Designing a Minibinder for an Spx/MgsR Family Protein

The target is an Spx/MgsR family RNA polymerase-binding regulatory protein from Gammaproteobacteria, or possibly one domain of it.

Target sequence: MLNEDRIHLHVYGIRNCDSCRAALKWLQMRNVPHTFHDFRAEGIAPELLKNWLLSPHAAGLVNRRSTTWRQLSAEEKQAAEDNPLELLPAHPTLIKRPVITNGANILDIGFSPSHLEDYI

Starting binder, 87 residues: QISIEEIIKLLKEALKDGKVDFREAMRVFERLVELVISSGKVEKDPELERLLERLIKFLEKYYPKDEEGKSLIQRFKVILYLIESEN

Modelled complex:
Amino acid sequence: MLNEDRIHLHVYGIRNCDSCRAALKWLQMRNVPHTFHDFRAEGIAPELLKNWLLSPHAAGLVNRRSTTWRQLSAEEKQAAEDNPLELLPAHPTLIKRPVITNGANILDIGFSPSHLEDYI
Amino acid sequence: QISIEEIIKLLKEALKDGKVDFREAMRVFERLVELVISSGKVEKDPELERLLERLIKFLEKYYPKDEEGKSLIQRFKVILYLIESEN
């Protein structure tokens, strides 16, 4: 029982994002099993997004400082505040990255190695 | 294990005196998430929808500038959307 089932982290983001690359490098150097999910290549499963938006981390998911956010109309911005489930699949670059999970549970939004140390 | 009837009871208790404190609203939300996550689908129930709409309007009136309040309002709206879109 000293070896639990291995933790397997899921990293969601965009391959060319600096924070995503830093997270993946950090996990690789520490031999943490992980899978990367690229929003552009795979989209975002609706059930996954539902779970994230109902979690306590929901407020941190939307990047309101992104170019994508600034280009949204006032109506689209209001829709994102009222009902992001419809808007975010069409605009995955609105999602703050990386999102790092263990199963269904978000561990981090953004990359924080000091925080992740507690879970590996 | 938690049912729509239990959630409706919690909402009625939270709303009965015309005031809902924030902690009561958070407890209701947590129970709703348990129902949505465990079942994957919530049966459409007009009374549940009406009570949720009343709770949202209350939170919007009394916590419009509070960041935790805004977050909770958004999360309740997501749940209401999910309930309304399920057939």

The site spans two stretches of the target, each partly helix and partly loop. One runs from Lys50 to Gly60 and includes the nonpolar Leu53, Leu54, Pro56, Ala58 and Ala59. The other, from Glu81 to Glu86, mixes acidic residues with Asn83, Pro84 and Leu85.

Every structure and binding effect described here is computed, not measured. Each candidate makes changes to the baseline, meaning the best binder so far. The first baseline is the starting design, which the model cannot place reliably on the target.

1. What do I37S and Y81H do to the starting design? Result: Predicted binding is essentially unchanged, and neither change is kept. His81, in the binder's fourth helix, hydrogen-bonds to target Asn83 and Glu86, while Ser37, in its second helix, makes no lasting contact. These polar contacts bring no clear overall gain.

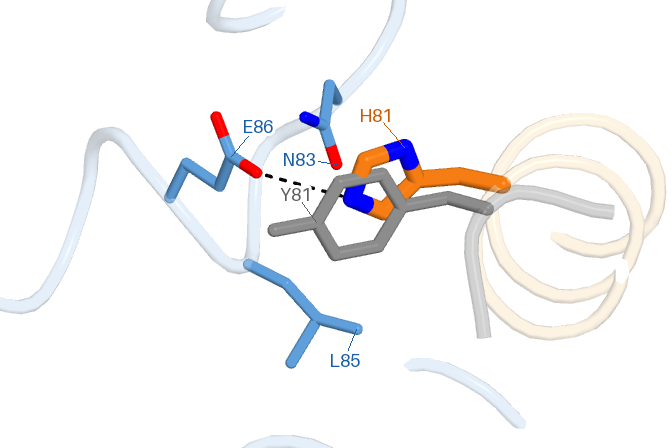
Y81H is shown with the old side chain in gray, the new one in orange, and target Asn83, Leu85 and Glu86 in blue. Only one of the repeated predictions is pictured each time, with dashes for its possible hydrogen bonds; the text goes by what most predictions agree on, which may be fewer bonds.

2. How does the binder fare with Q74K and R75K? Result: It is less likely to bind, by the model, so the baseline stays. The changes put adjacent lysines in the fourth helix. Neither design has a dependable placement, so there are no contacts to explain the difference.

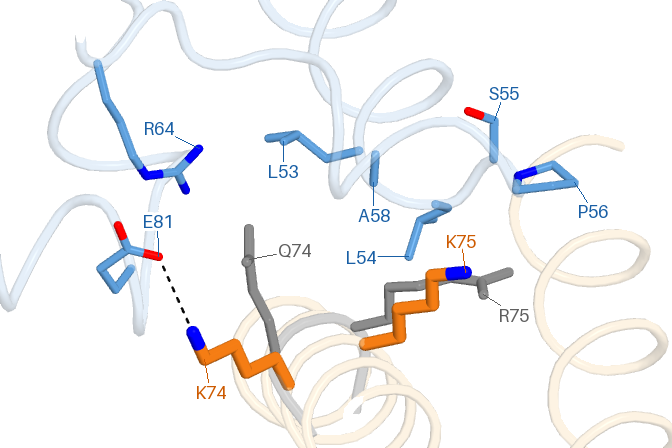
Q74K and R75K appear with target residues including Leu54, Ser55, Pro56 and Ala58.

3. What about Q74V with E84K, both in the fourth helix? Result: Predicted binding is greatly improved, and this candidate becomes the baseline. The binder now takes a definite position, with its Val74 against target Ala58 and its Lys84 making no persistent contact. Valine plausibly suits that small nonpolar patch better than glutamine or lysine, and reversing the charge at 84 may suit the target's acidic stretch. Either change could be responsible.

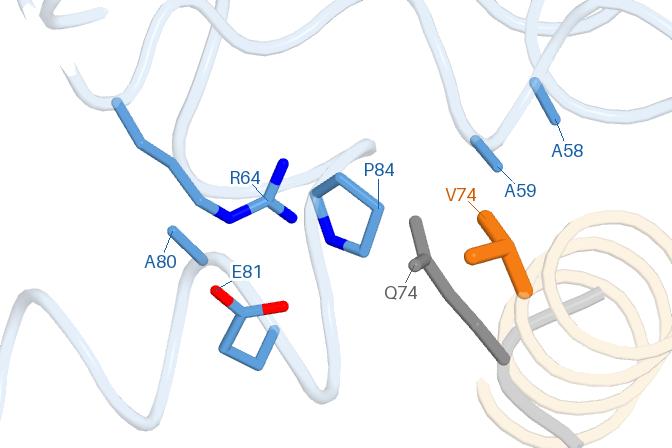
Q74V is drawn with target residues including Ala58, Ala59 and Glu81.

4. What follows from S71R and K77Q? Result: The candidate is far less likely to bind, by the model, and is dropped. In the baseline's fourth helix, Ser71 hydrogen-bonds to the backbone of target Pro56, and Lys77 forms a salt bridge with target Asp82. After the changes, no reliable arrangement emerges. Arginine may crowd the target's loop, and neutral glutamine cannot supply the charge pairing.

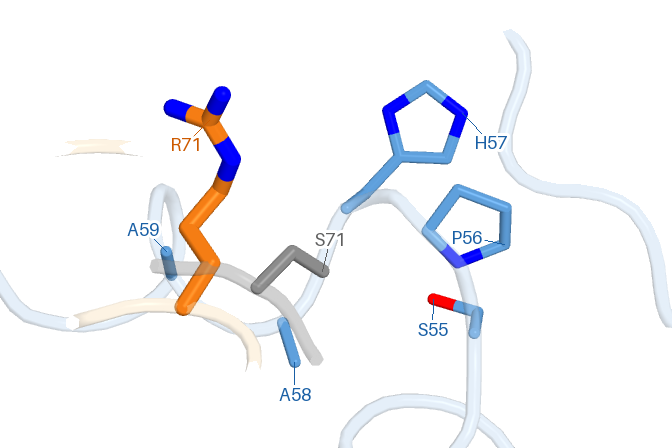
S71R is shown beside the target stretch from Ser55 to Ala59.

5. What happens with two threonines, S71T and Y81T? Result: Predicted binding stays about level, and the baseline stands. Binder Thr71 touches target Pro56 but lacks serine's hydrogen bond. Where binder Tyr81 lies against target Asn83, Leu85 and Glu86, the smaller Thr81 contacts and hydrogen-bonds to Asn83. A loss at one position may offset a gain at the other.

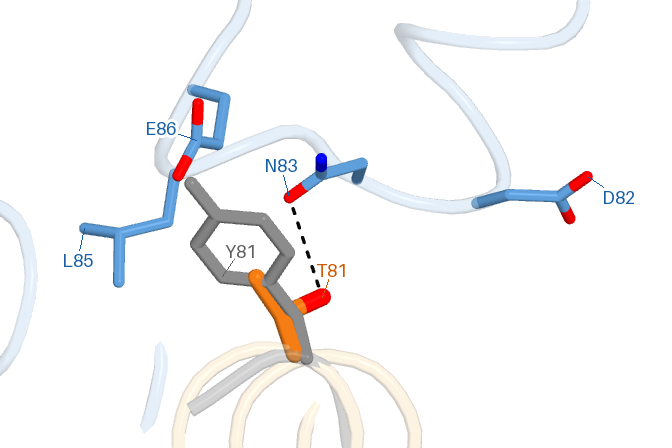
Y81T appears with target Asp82, Asn83, Leu85 and Glu86.

6. How do S71V and R75Y affect the complex? Result: They are predicted to destabilize it severely, and neither is kept. In the baseline, binder Arg75 lies along target Leu54, Ser55 and Pro56 and hydrogen-bonds to the backbone of Leu54 and Ser55, while binder Ser71 bonds to that of Pro56. The candidate has no settled placement. Valine has no hydroxyl, and rigid tyrosine probably cannot reproduce arginine's bonding.

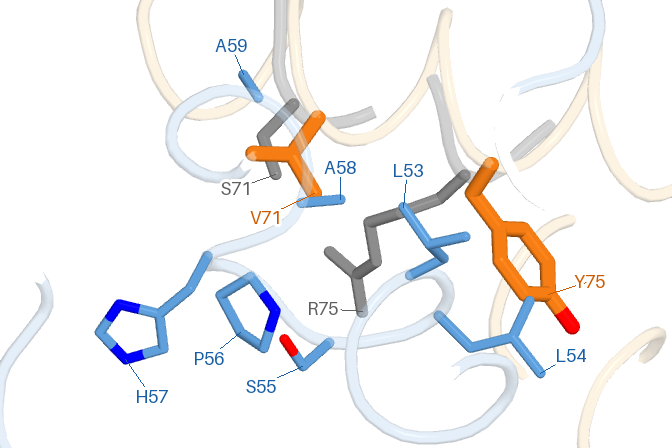
S71V and R75Y are laid onto the baseline's pose beside target Leu53 through Ala59.

7. What comes of pairing V78T with Y81T? Result: The candidate is predicted to bind more tightly and becomes the baseline. In the fourth helix, Thr78 keeps valine's contacts with target Leu53 and Leu54 but leaves Pro84. Binder Thr81 gives up target Leu85, stays against Asn83 and Glu86, and adds a hydrogen bond to Asn83. Binder Ser71 and Lys77 also gain bonds to the backbone of target Ala59 and Glu81, respectively. The helix may be seating better, though neither change is tested alone.

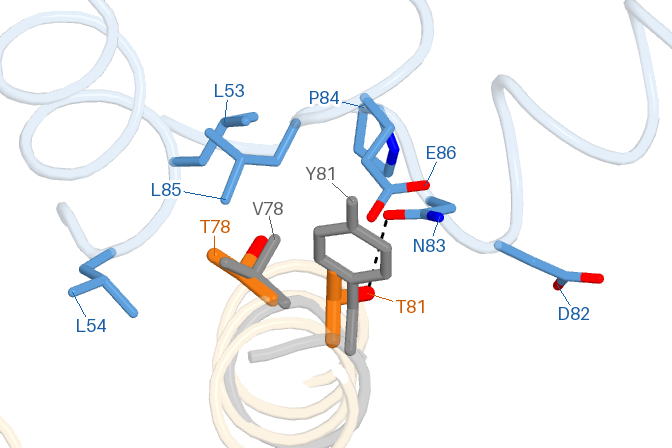
V78T and Y81T are drawn with target Leu53, Leu54 and Asp82 through Glu86.

8. What is the effect of R75K with S85N? Result: Predicted binding is sharply reduced, so the baseline remains. The model can no longer position the binder with confidence. Since binder Ser85 has no regular target contact to lose, the likelier cause is removing Arg75 from target Leu54 through Pro56. Lysine retains the charge but lacks arginine's broad, flat hydrogen-bonding group.

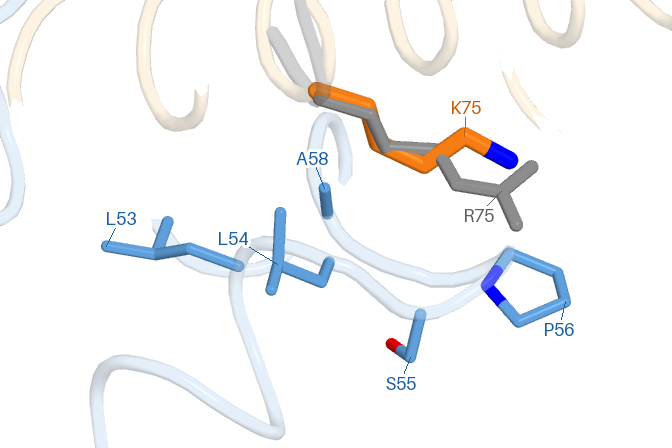
R75K is shown with target Leu53 through Pro56 and Ala58.

9. Where do F29L and R75H lead? Result: By the model, this candidate is much less likely to bind, and it is set aside. Binder Phe29, in the second helix, and Arg75 both touch target Leu54 in the baseline, whereas the candidate finds no dependable fit. Histidine is probably too short to make arginine's backbone bonds, although the smaller side chain at 29 may contribute.

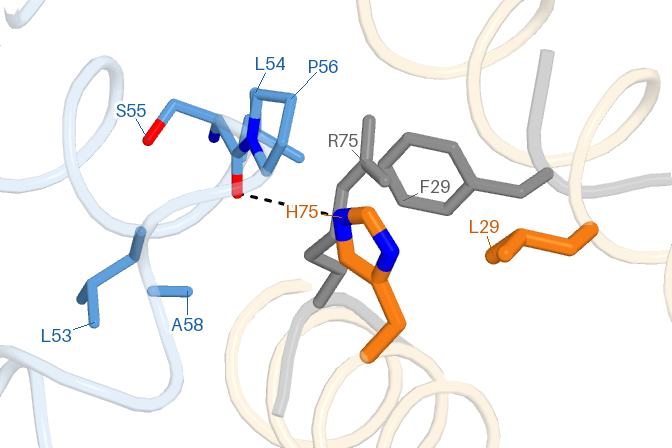
F29L and R75H appear with target residues including Leu54, Ser55 and Pro56.

10. What do F29M and L35K do in the second helix? Result: They are predicted to stabilize the complex, and both enter the baseline. Binder Met29 loses phenylalanine's contact with target Leu54, and position 35 has no sustained target contact before or after. The contacts do not explain the gain, but they suggest that the ring at 29 is dispensable.

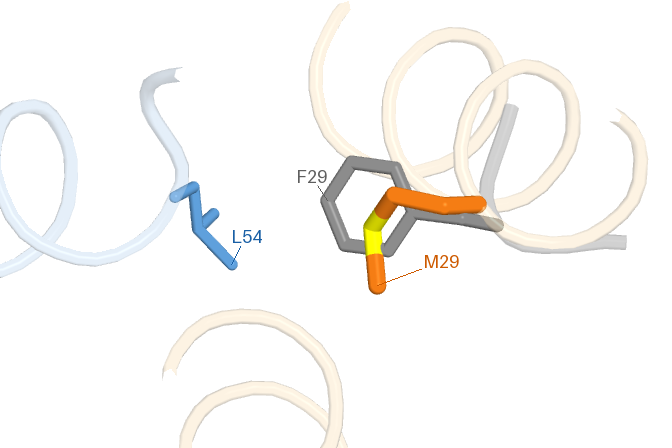
F29M is drawn with target Leu54.

11. How does F22L with S71V compare? Result: The candidate is predicted to bind more weakly and is not kept. Binder position 22, in the second helix, does not engage the target in either form. Baseline Ser71 hydrogen-bonds to the backbone of target Pro56, Ala58 and Ala59, whereas Val71 merely rests against Pro56 and Ala59. Binder Arg75 also loses touch with Pro56. The missing hydroxyl is the likely cause.

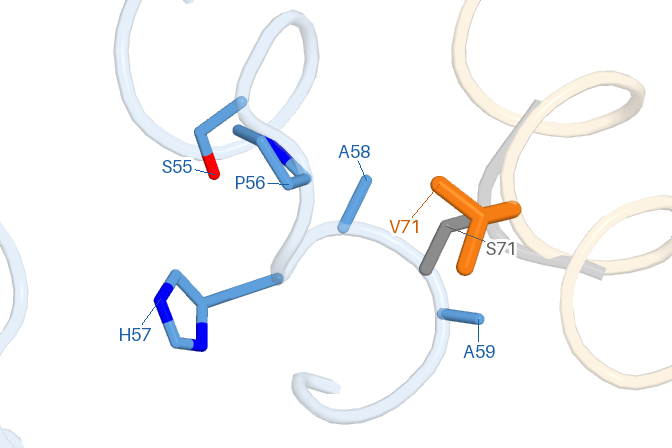
S71V is shown beside target Ser55 through Ala59.

12. What if S71V comes with I2K instead? Result: Predicted binding is greatly reduced, and the baseline holds. Binder Val71 again trades hydrogen bonds for simple contact with target Pro56 and Ala59, while binder Val74 gains contact with Ala59. Position 2, in a binder loop, has no consistent partner on the target either way. The repeated loss points toward S71V, but the contacts leave its larger size here unexplained.

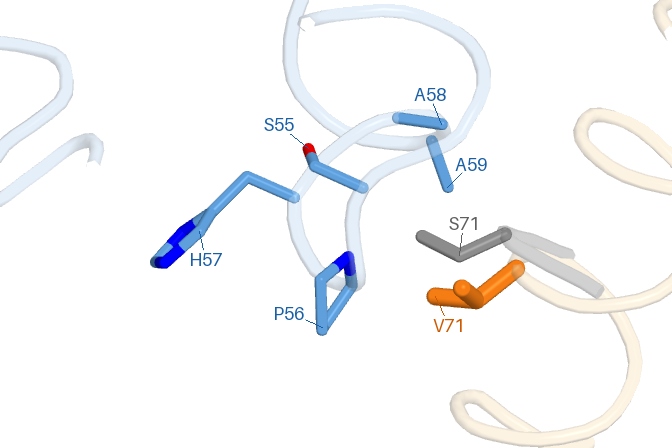
S71V appears with target residues including Pro56, Ala58 and Ala59.

13. What happens with S71I and T81Y? Result: The pair is predicted to destabilize the complex strongly and is discarded. Binder Ile71 touches target Pro56 without serine's bonds, and Tyr81 regains target Leu85 but loses the hydrogen bond to Asn83. Binder Val74 picks up target Ala59, while Lys77 loses its bond to the backbone of target Glu81. Added bulk seems a poor exchange for these hydrogen bonds.

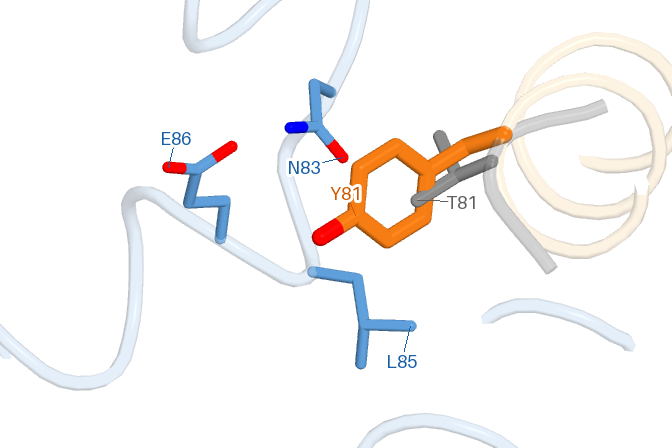
T81Y is drawn with target Asn83, Leu85 and Glu86.

14. What about two histidines, K77H and T78H? Result: This candidate is predicted to bind far more weakly, leaving the baseline in place. Binder His77 loses lysine's salt bridge to target Asp82 and its bond to the Glu81 backbone. Binder His78 bonds to the backbone of target Leu53 and touches Pro84, but leaves Leu54. Other contacts rearrange: binder Val36 and Leu82 reach target Leu54, Ser71 loses its bond to target Ala59, and Thr81 switches its bond from target Asn83 to the Asp82 backbone. The new contacts apparently cannot make up for the lost charge pair and the altered fit.

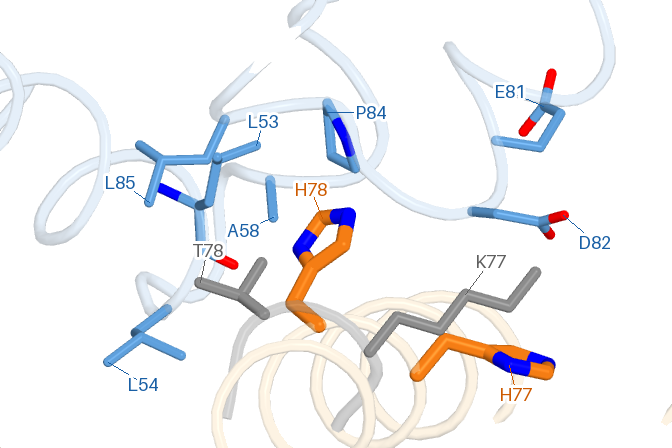
K77H and T78H are shown with target residues including Leu53, Leu54, Glu81 and Asp82.

15. How does the binder respond to R75G and I79Y? Result: It is much less likely to bind, by the model, and both changes are dropped. Baseline Arg75 and Ile79 both meet target Leu54, but the candidate cannot be placed reliably. Glycine removes the bonding side chain and tends to loosen helices, while tyrosine may be too large at 79.

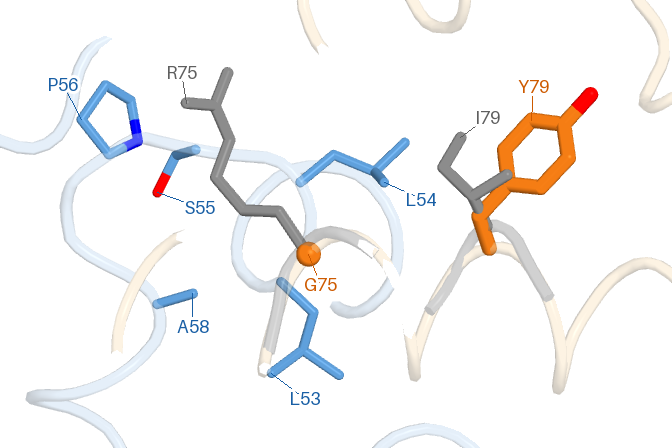
R75G and I79Y are laid onto the baseline's pose with target Leu53 through Pro56 and Ala58.

16. What do S39Q and E67D bring? Result: Predicted binding is about the same, so neither is adopted. Binder position 39, in the second helix, has no lasting target contact either way. Glu67, in the fourth helix, only grazes target Ala59 and Gly60, and the shorter Asp67 brushes Ala59. A conservative change at the rim plausibly matters little.

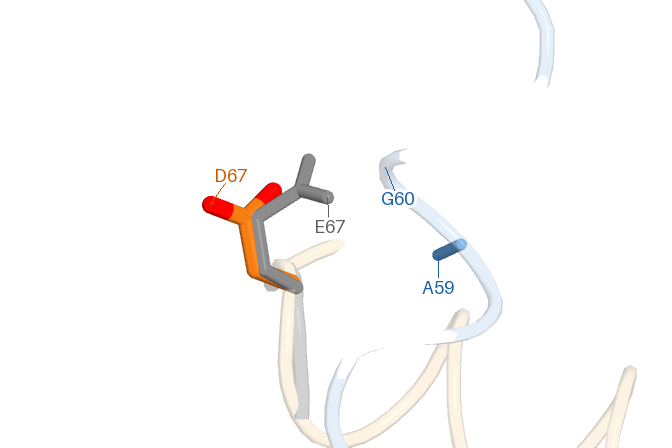
E67D appears with target Ala59 and Gly60.

17. What is the outcome of S39E with Y63R? Result: Predicted binding is improved, making this the new baseline. Neither binder position 39 nor 63, which lies in a loop, holds a target contact before or after. Elsewhere, binder Ser71 settles against target Ala58, and Val74 against target Ala59. The new charges may act indirectly, through the binder's shape or electrostatics, but direct contacts offer no explanation.

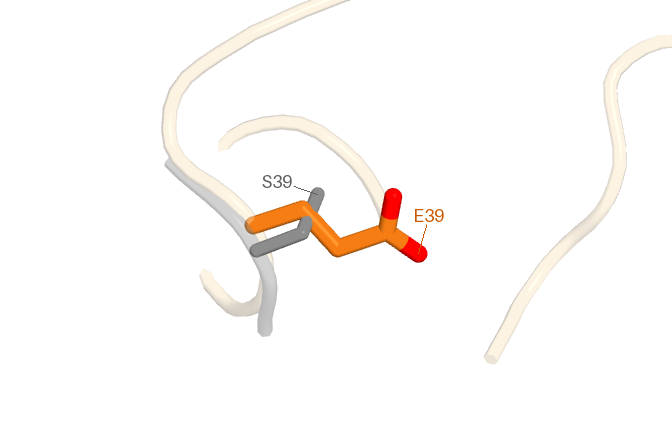
S39E is shown with no target residue close enough to draw.

18. How do R75V and T78I fare? Result: Much weaker binding is predicted, and the baseline is retained. Binder Val75 keeps contact with target Leu54 but loses Ser55, Pro56 and arginine's backbone bonds. Binder Ile78 stays on Leu54 and exchanges target Leu53 for Pro84, while Lys77 loses its bond to target Glu81 and its close fit against Asp82. Binder Met29 and Val33 gain nonpolar contacts, and Glu60 is no longer near the like-charged target Asp82, but these gains apparently cannot replace the polar bonds.

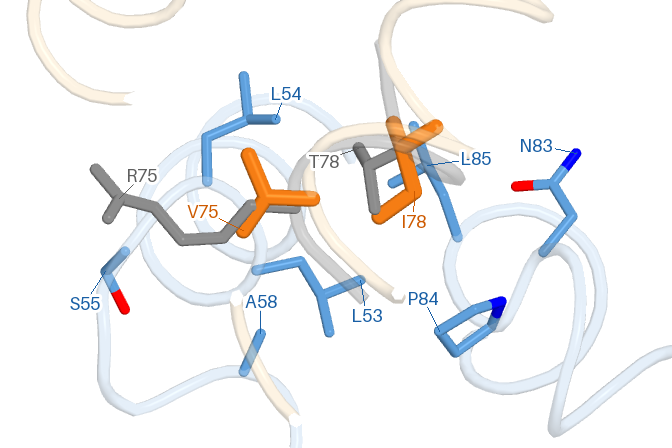
R75V and T78I are drawn with target residues including Leu53, Leu54, Ser55 and Pro84.

19. What happens with R75M and L82Y? Result: Predicted binding is heavily reduced, and neither change is kept. Binder Met75 lies against target Leu54 and Ser55 but loses Pro56 and the backbone hydrogen bonds. In the fourth helix, Leu82 touches target Lys50 and Leu85, whereas Tyr82 keeps only Lys50, and binder Thr78 picks up Leu85. A long side chain alone seems insufficient at 75, though the tyrosine may share the blame.

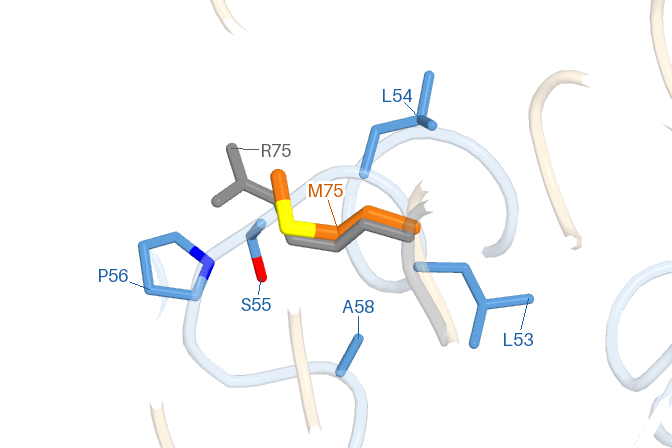
R75M appears with target Leu53 through Pro56 and Ala58.

The best design overall is candidate 17, which by the model is far more likely to bind than the start. It carries F29M, L35K, S39E, Y63R, Q74V, V78T, Y81T and E84K.

Final sequence: QISIEEIIKLLKEALKDGKVDFREAMRVMERLVEKVISEGKVEKDPELERLLERLIKFLEKYRPKDEEGKSLIVRFKTILTLIKSEN

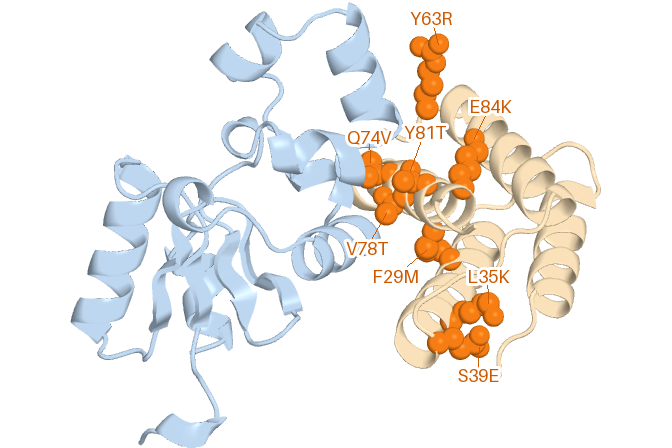
The whole final complex is shown with the target in pale blue, the binder in pale orange, and side chains that differ from the start as orange spheres.

What does this target want from a binder? The predictions favor a helix that bridges both stretches of the site and offers hydrogen bonds to the target's backbone. Binder position 71 favors a small hydroxyl side chain, with serine bonding to target Pro56, Ala58 and Ala59. Position 75 favors arginine, which bonds to target Leu54 and Ser55 and lies against Pro56. Position 77 favors a long, positive side chain, with lysine pairing with target Asp82 and bonding to the Glu81 backbone.

Around these anchors, the model prefers compact binder residues: Val74 against target Ala58 and Ala59, Thr78 against Leu53 and Leu54, and Thr81 bonding to Asn83. Nonpolar contacts complete the interface, with binder Val36 and Ile79 on target Leu54, and binder Leu82 on target Lys50 and Leu85. Changes away from the interface can also improve predicted binding, for reasons the contacts do not reveal.

The predictions argue most consistently against replacing binder Arg75, even with lysine, and against valine, isoleucine or arginine at 71. They also disfavor removing the charge at 77 and, less certainly, adding bulk at 78, 79, 81 or 82. Because every candidate makes its changes in a pair, each single-position preference remains an inference.